Substitutions in a minibinder against a Sphingopyxis DUF3617 protein

The target was a DUF3617 domain-containing protein from Sphingopyxis. Its site combined hydrophobic side chains from strands and helices with surrounding loops and several acidic residues. The binder had 66 residues in three helices. All structures and binding changes described here were computed predictions, not experimental observations.

Target sequence: MEPGIWTSKREVVKILFPEEIAPEYEKQFKALLETDPDPEDCIAPEVAAKPDVKLFDPGHESGCTIGSFKMNGGRISGYLNCKIAGDPNGNLQATIRGTYTRTSMEFDNVVTMQTSQGMVRFRSHETQKWLRGPACSAG

Starting binder sequence: MDEEERPVILFAALVAAVYRIFRGRGSRRSRRLRERIKEELRRRLAKTKSPRVRRYLERQIRYLEQ

Predicted structure:
């Protein structure tokens, strides 16, 4: 992949709350995820040279476990499982599936969150595009 | 101000949990998303009178501050 500054755009394609959840919750969730006041971010040369789970890895402190991740041949696939803070029986599961080129990335997240209060499922679509150099340092 | 507790708790859990999906790049975007989520949870905390919901919201905010 090309190192440097990349821009991102995220869309919540569909969301399912348990029955009779008021429509304003869906609207508020979409607004939160789709509004990004600073959509530009850096992909460092070492990450760009060997694209891997670090582009999507929530980090070891997140309570998430990543499984079956692959990013090669222009294809992206992965599985993520996370604990929900403050809900000992809850979890969040996500699959990621998409494609990439040297200068672009496009993928869906299909997320299922289970809690003691019910289940929420959503699908998001994200497009990322290389904008410019110079290369930035790893943060 | 008389909201059902279940929808508020589900919303708070969703937004707090989803931060983890989009944190993986360790970027400025992730930190800004976290701050926006905290602001949203604080706004709901100000509206909610239920002690159970208030404790849940406070817990999620505290977790996001770590």
């Amino acid at each position: 992949m090309e190192p440097g500054i990349w821009t991102s755009k995220r869309e919540v394609v569909k969301i399912l709350f348990p029955e009779e959840i008021a429509p304003e919750y869906e609207k508020q969730f979409k607004a939160l995820l789709e509004t990004d006041p600073d959509p530009e971010d850096c992909i460092a040369p070492e990450v760009a040279a060997k694209p891997d789970v670090k582009l999507f890895d929530p980090g070891h402190e997140s309570g998430c476990t990543i499984g079956s991740f692959k990013m090669n041949g222009g294809r992206i696939s992965g599985y993520l499982n996370c604990k929900i803070a403050g809900d000992p029986n809850g979890n969040l599961q996500a699959t990621i599936r998409g494609t990439y080129t040297r200068t672009s990335m496009e993928f869906d997240n299909v997320v299922t969150m289970q809690t003691s209060q019910g289940m929420v499922r959503f699908r998001s679509h994200e497009t990322q595009k290389w904008l410019r150099g110079p290369a930035c340092s790893a943060g | 101000m008389d909201e059902e507790e279940r929808p508020v708790i589900l919303f708070a859990a969703l937004v707090a949990a989803v931060y983890r999906i989009f944190r993986g790049r360790g970027s400025r975007r992730s930190r800004r998303l976290r701050e926006r989520i905290k602001e949203e949870l604080r706004r709901r905390l100000a509206k909610t009178k239920s002690p159970r919901v208030r404790r849940y919201l406070e817990r999620q905010i505290r977790y996001l501050e770590q």

In the starting model, binder helix 1 lay across target Phe17, Phe29, Met113 and Phe122. The following loop and helix 2 reached target Asp36, Asp38 and Asp41, while helix 3 met target Ala85 and Gly86. Each step was made on, and compared with, the parent sequence, meaning the best design up to that point.

Step 1, Leu10→Thr, was predicted to bind more weakly. On binder helix 1, leucine had rested against target Pro18, Thr115, Gln117 and Gly118. The variant could not be placed reliably, but threonine is smaller, more polar and less suited to a helix, any of which may have contributed.

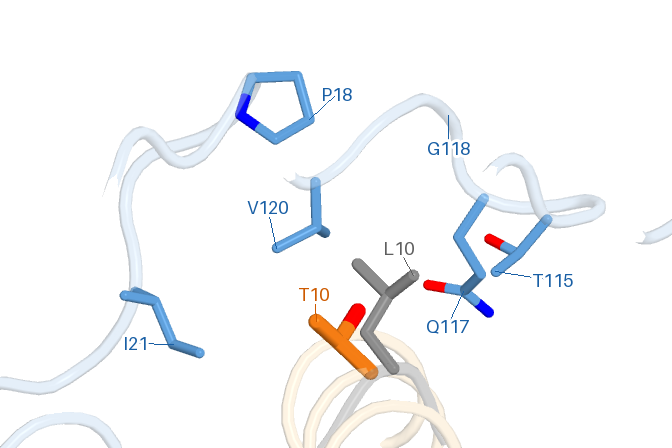
Leu10→Thr near target Pro18, Thr115 and Gln117, with the old side chain in gray, the new one in orange and target residues in blue. Throughout, dashed lines are the polar contacts of just the one model drawn; only those that persist from model to model count as bonds in the text.

Step 2, Ser27→Asn + Leu33→Ala, underperformed in silico. Binder Ser27, in the loop, had hydrogen-bonded to target Asp41, while binder Leu33, on helix 2, had only grazed target Leu32 and Leu33. No dependable binding geometry emerged, and the two effects could not be separated.

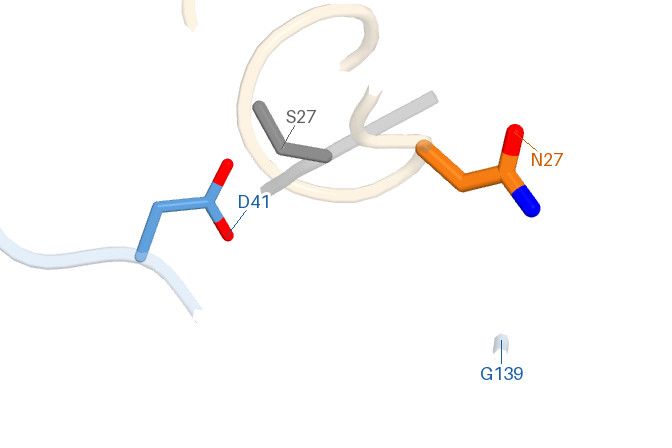
Ser27→Asn near target Asp41 and Gly139, with the variant overlaid on the earlier design's pose.

In step 3, Leu33→Ala alone was predicted to destabilize the complex, again leaving the binder's placement uncertain. Because this leucine had so little contact with the target, it may have served mainly to support the binder's own fold.

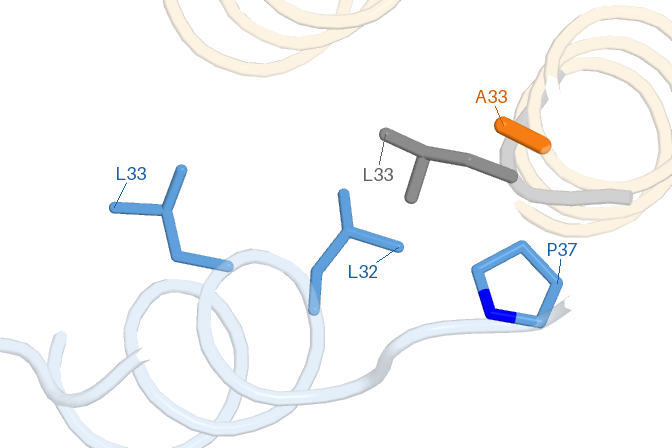
Binder Leu33→Ala beside target Leu32, Leu33 and Pro37.

Step 4 introduced Phe11→Leu + Gln60→Trp and was predicted to bind much more weakly. Binder Phe11 had nestled among target Tyr25, Gln28 and Phe29, and Gln60 on helix 3 had hydrogen-bonded to the backbone of target Ala85. Lost aromatic packing or a bulky tryptophan could have been responsible, but the variant's contacts were too uncertain to tell.

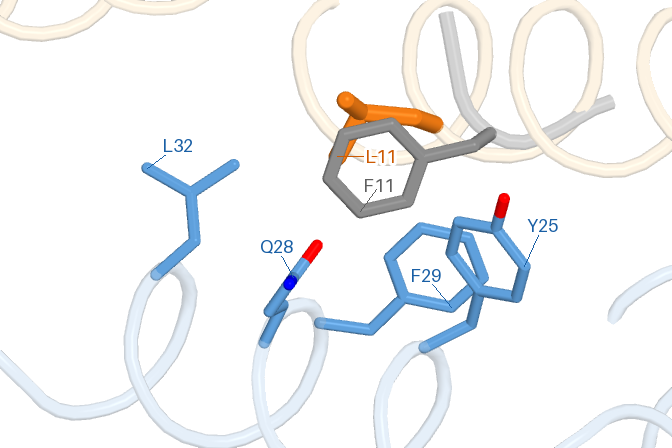
Phe11→Leu with target Tyr25, Gln28, Phe29 and Leu32.

Step 5, Leu10→Phe, was predicted to bind more tightly. The ring kept leucine's contacts with target Pro18, Gln117 and Gly118, gave up Thr115, and reached Phe17, Ile21 and Val120. Together with the threonine result, this suggested a hydrophobic pocket that leucine had only partly filled. The gain came despite losses elsewhere, including a hydrogen bond from binder Arg59 to target Gly86. This variant became the parent sequence.

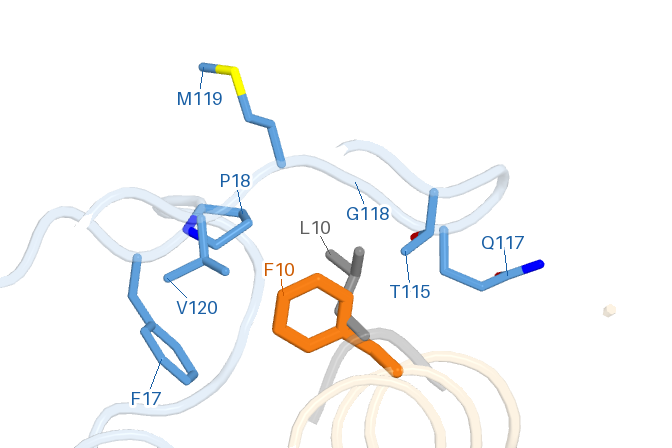
Leu10→Phe among target Phe17, Pro18, Gln117 and Val120.

With Arg23→Met, step 6 underperformed in silico. The arginine, in the binder loop, had formed a salt bridge with target Glu61 and a hydrogen bond to the backbone of target Pro58. Methionine still lay against Pro58 but made neither polar interaction, so the charged end of the side chain probably mattered.

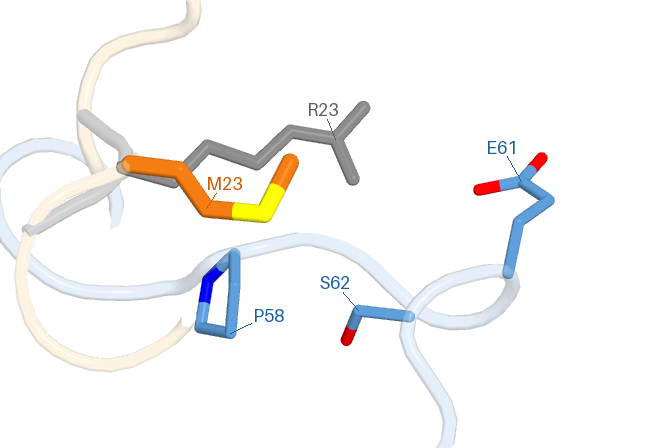
Arg23→Met near target Pro58, Glu61 and Ser62.

Val8→Pro + Arg29→Ala, in step 7, was predicted to destabilize the complex greatly. Binder Val8 had only brushed target Tyr25, whereas binder Arg29 had formed salt bridges with target Asp36 and Glu126 and a hydrogen bond to Ser8. The model gave no trustworthy arrangement for the variant. Alanine cannot make those side-chain bonds, and proline could have distorted helix 1, so either substitution might have been costly.

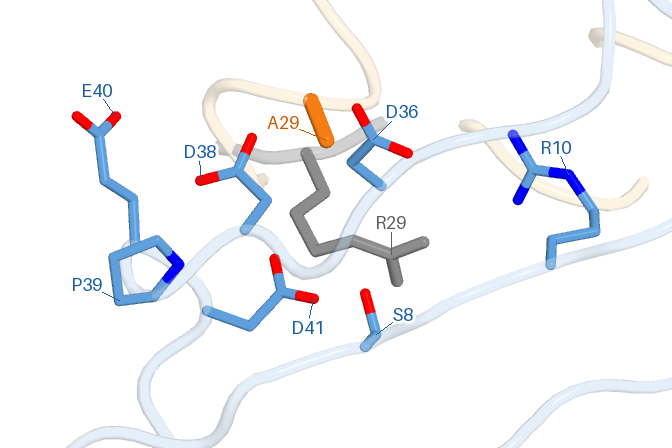
Arg29→Ala with target Ser8, Arg10, Asp36 and Asp41.

Step 8, Pro7→Ser + Gly24→Arg, outperformed the parent sequence in silico. On helix 1, proline had leaned on target Ile21 and Tyr25; serine kept the Tyr25 contact and hydrogen-bonded to the backbone of target Ala22. In the loop, glycine had scarcely reached target Leu55, whereas arginine bonded to its backbone and lay against both Leu55 and Phe56. Binder Glu4 and Arg44 also gained hydrogen bonds to target Tyr25. Either substitution could have supplied the benefit, and both were carried forward.

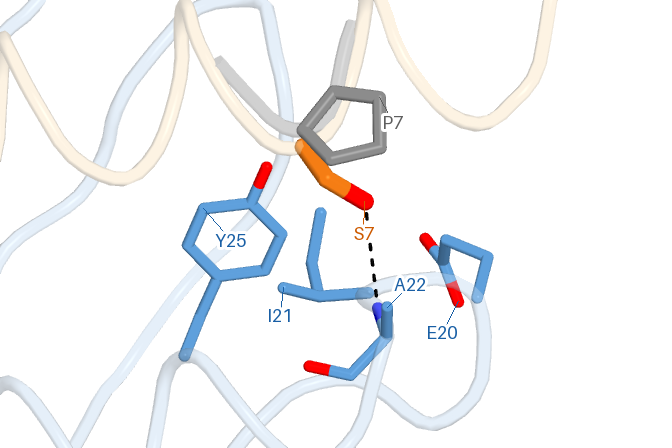
Pro7→Ser beside target Ile21, Ala22 and Tyr25.

In step 9, Arg20→Ala + Ile21→Ala was predicted to stabilize the complex. Near the end of binder helix 1, position 20 lost its hydrogen bond to the backbone of target Ser62. Position 21, previously against target Leu80, Leu92, Ala94, Asn109 and Val111, retained only Leu92. However, binder Phe22 gained contacts with target Asn109, Val111 and Phe122. Smaller neighbors may have let that ring settle against the strands, although neither substitution was tested alone. Both entered the parent sequence.

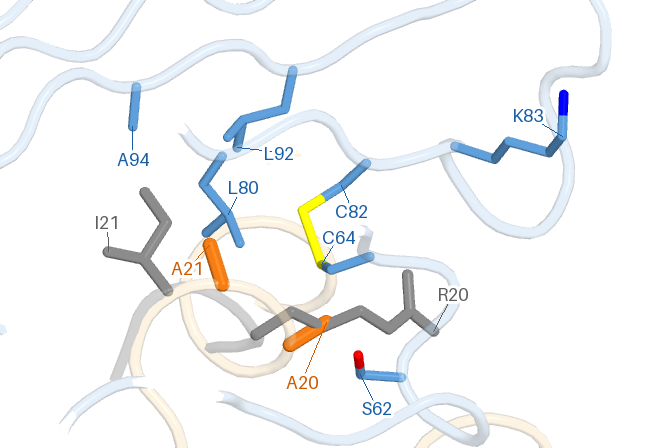
Binder Arg20→Ala + Ile21→Ala near target Ser62, Cys64, Leu80 and Leu92.

Step 10, Arg24→Phe + Glu40→Asn, underperformed by a wide margin in silico. Phenylalanine lay against target Leu55 and Phe56 but lacked arginine's hydrogen bond to the Leu55 backbone. On helix 2, position 40 lost its marginal contact with target Gln28. The missing hydrogen bond was a plausible cause, though an effect of Asn40 on the binder's helix could not be excluded.

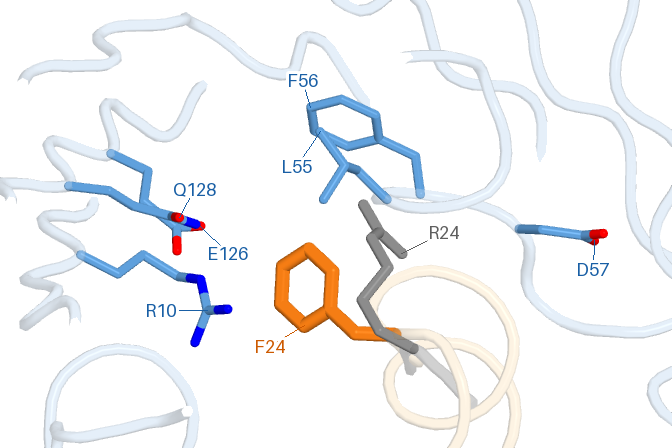
Arg24→Phe with target Leu55, Phe56 and Asp57.

The step 11 variant, Met1→Glu + Val8→Phe, was predicted to bind far more weakly. Binder Met1 had touched target Gln117, and binder Val8 had sat against target Tyr25. The complex could not be modelled with confidence, leaving it unclear whether the terminal charge, the larger ring or both were at fault.

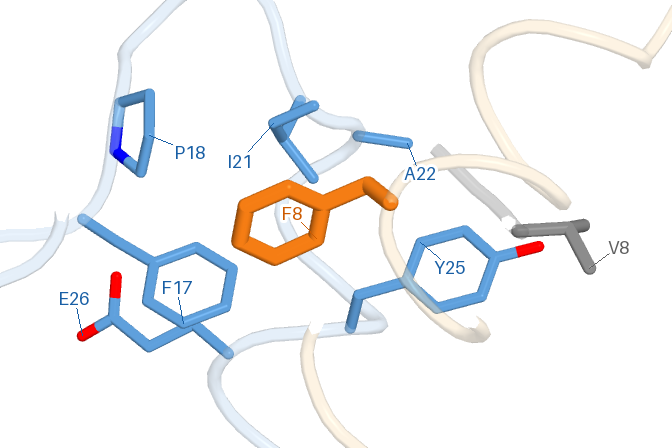
Val8→Phe near target Ile21, Ala22 and Tyr25, with the variant superimposed on the earlier design's pose.

Step 12, Glu3→Lys + Arg25→Pro, left predicted binding about the same. Binder Glu3 had hardly met target Glu20, and lysine instead reached target Ala22. Loop position 25 exchanged a contact with target Gly59 for one with Pro58. These looked like comparable trades at the edge of the site, and the parent sequence was retained.

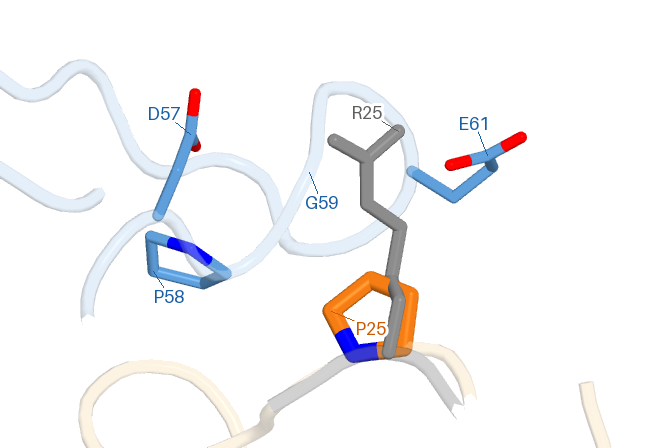
Arg25→Pro beside target Pro58, Gly59 and Glu61.

Arg6→Glu + Gln60→Lys, in step 13, was predicted to destabilize the complex markedly. Binder Arg6 had stretched along target Ile21 and Gln117, but the shorter glutamate only skimmed Gln117. Binder Lys60 did not preserve the hydrogen bond to the backbone of target Ala85. Helices 1 and 3 thus both lost contacts, and either loss could have mattered.

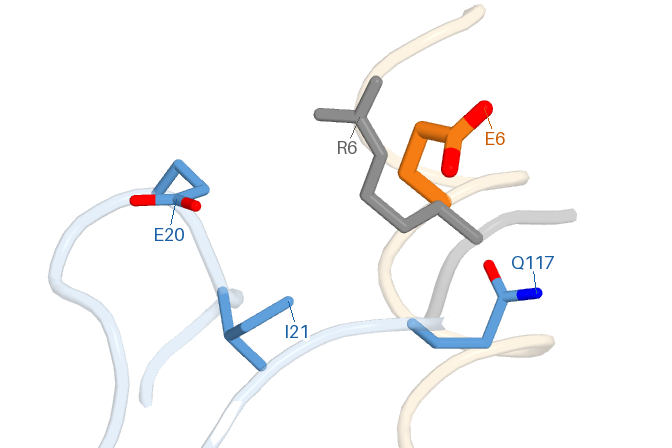
Arg6→Glu near target Glu20, Ile21 and Gln117.

Step 14 combined Phe11→Leu + Arg44→Thr and strongly underperformed in silico. Leucine met the same target residues as phenylalanine: Tyr25, Gln28 and Phe29. On helix 2, threonine lost arginine's hydrogen bonds to target Tyr25 and Gln28, and binder Glu4 also lost its bond to Tyr25. That polar network may have been important, but Phe11→Leu had now appeared in two poorly performing pairs and could have shared the blame.

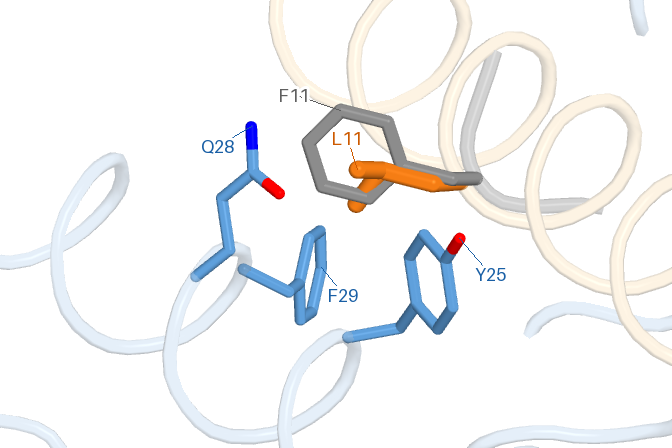
Phe11→Leu among target Tyr25, Gln28 and Phe29.

In step 15, Gly26→Leu + Tyr63→Leu was predicted to bind more weakly. Loop position 26 made only glancing contact with the target before and after. On helix 3, tyrosine had rested on target Ala85, which leucine hardly reached. Reduced packing there, or the loss of a flexible glycine in the loop, could have explained the result.

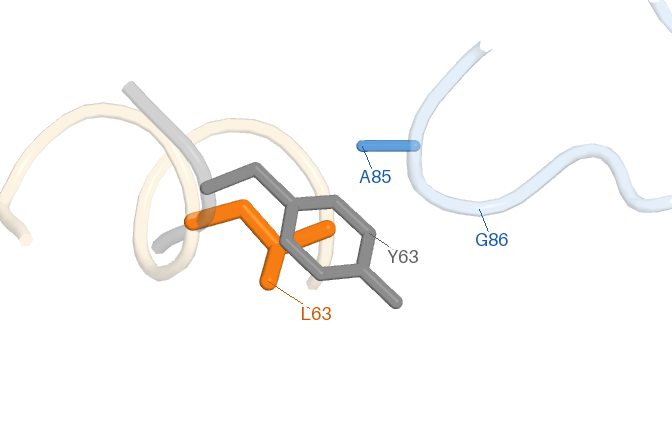
Tyr63→Leu beside target Ala85 and Gly86.

Step 16, Ala21→Trp, was predicted to destabilize the complex substantially. Alanine had touched only target Leu92, while tryptophan also reached Leu80, Ala94, Ile96, Asn109 and Val111. Meanwhile, binder Phe10, Val18 and Phe22 lost contacts with target Met113, Phe122 and Asn109, respectively. The large ring probably disturbed the seating of helix 1, consistent with step 9. More contact at one position did not mean a better overall fit.

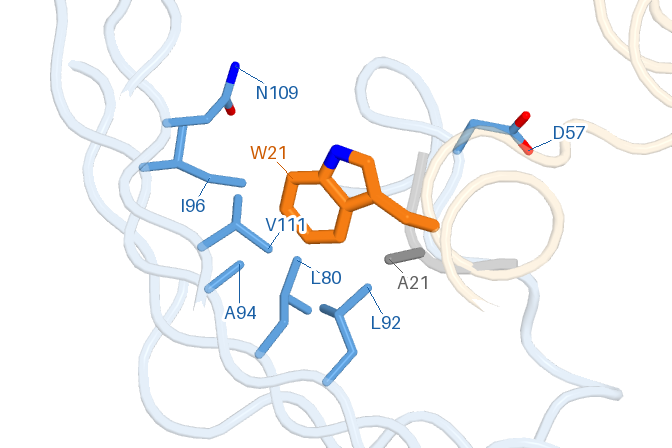
Ala21→Trp among target Leu80, Leu92, Asn109 and Val111.

With Ser7→Asp, step 17 roughly matched the parent sequence in silico and was not adopted. Aspartate kept the hydrogen bond to the backbone of target Ala22 and the contact with Tyr25, and added one with Ile21. Binder Arg6 gained a hydrogen bond to the backbone of target Glu20 while binder Glu4 lost its bond to Tyr25, changes that may have offset each other.

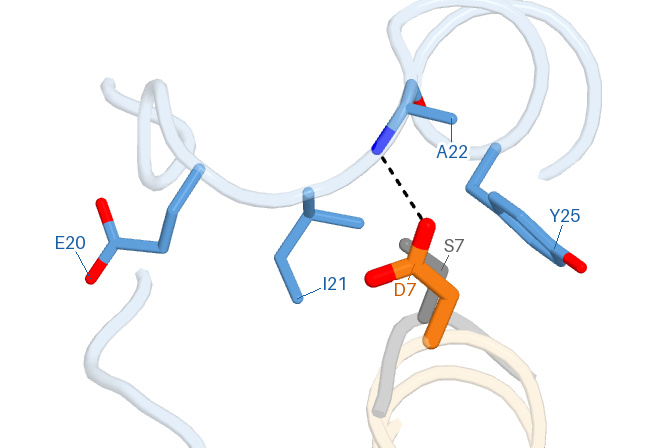
Ser7→Asp with target Glu20, Ile21, Ala22 and Tyr25.

Step 18, Arg28→Lys, was predicted to bind about as tightly as the parent sequence, which stayed in place. At the start of helix 2, lysine lost the salt bridge with target Asp38, but its backbone still hydrogen-bonded to target Asp41. That salt bridge apparently contributed little, perhaps because binder Arg32 also paired with Asp38.

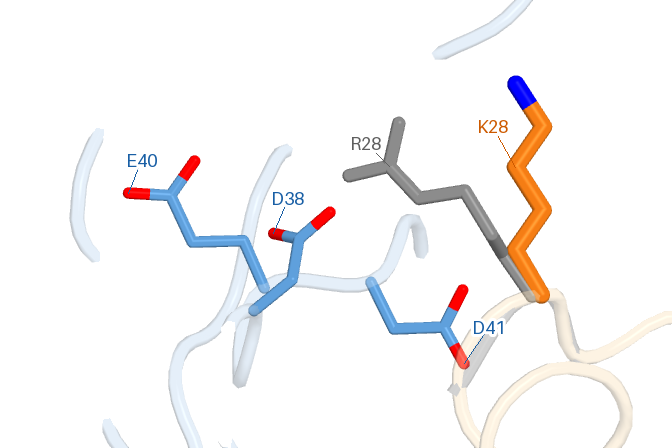
Arg28→Lys near target Asp38, Glu40 and Asp41.

The best design overall came from step 9 and carried Pro7→Ser + Leu10→Phe + Arg20→Ala + Ile21→Ala + Gly24→Arg. It was predicted to bind much more tightly than the starting binder, with a confidently modelled interface.

Final binder sequence: MDEEERSVIFFAALVAAVYAAFRRRGSRRSRRLRERIKEELRRRLAKTKSPRVRRYLERQIRYLEQ

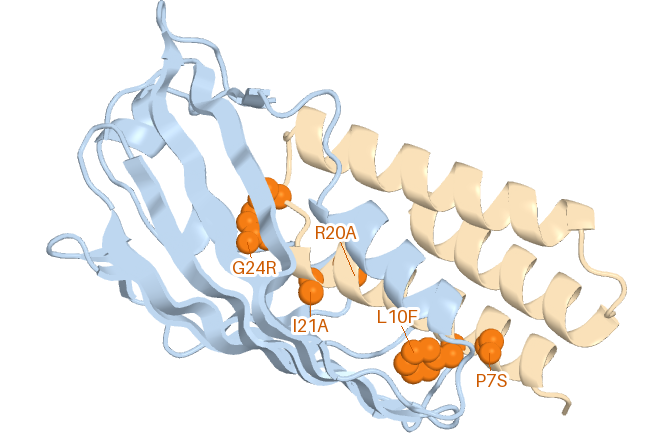
The whole final complex, with the target in pale blue, the binder in pale orange and side chains that differ from the start as orange spheres.

For this target, the predictions favored a hydrophobic face on binder helix 1, formed by Phe10, Phe11, Leu14, Val15, Val18 and Phe22. The clearest evidence was at position 10, where phenylalanine outperformed leucine and threonine fell short of it. Alanines were favored as a pair at positions 20 and 21, and either serine or aspartate at position 7 could bond to the backbone of target Ala22.

Around that face, the favored design relied on arginines: binder Arg23 against target Glu61, Arg24 against the target Leu55 backbone, Arg29 against target Asp36 and Glu126, and Arg44 against target Tyr25 and Gln28. Of these, only Arg23 was tested alone. Support for keeping binder Arg6, Gln60 and Tyr63 likewise came from paired substitutions, while position 28 accepted lysine. The predictions argued against tryptophan at binder position 21, against giving up the polar contacts around the hydrophobic face, and against trimming binder Leu33 to alanine merely because it had little contact with the target.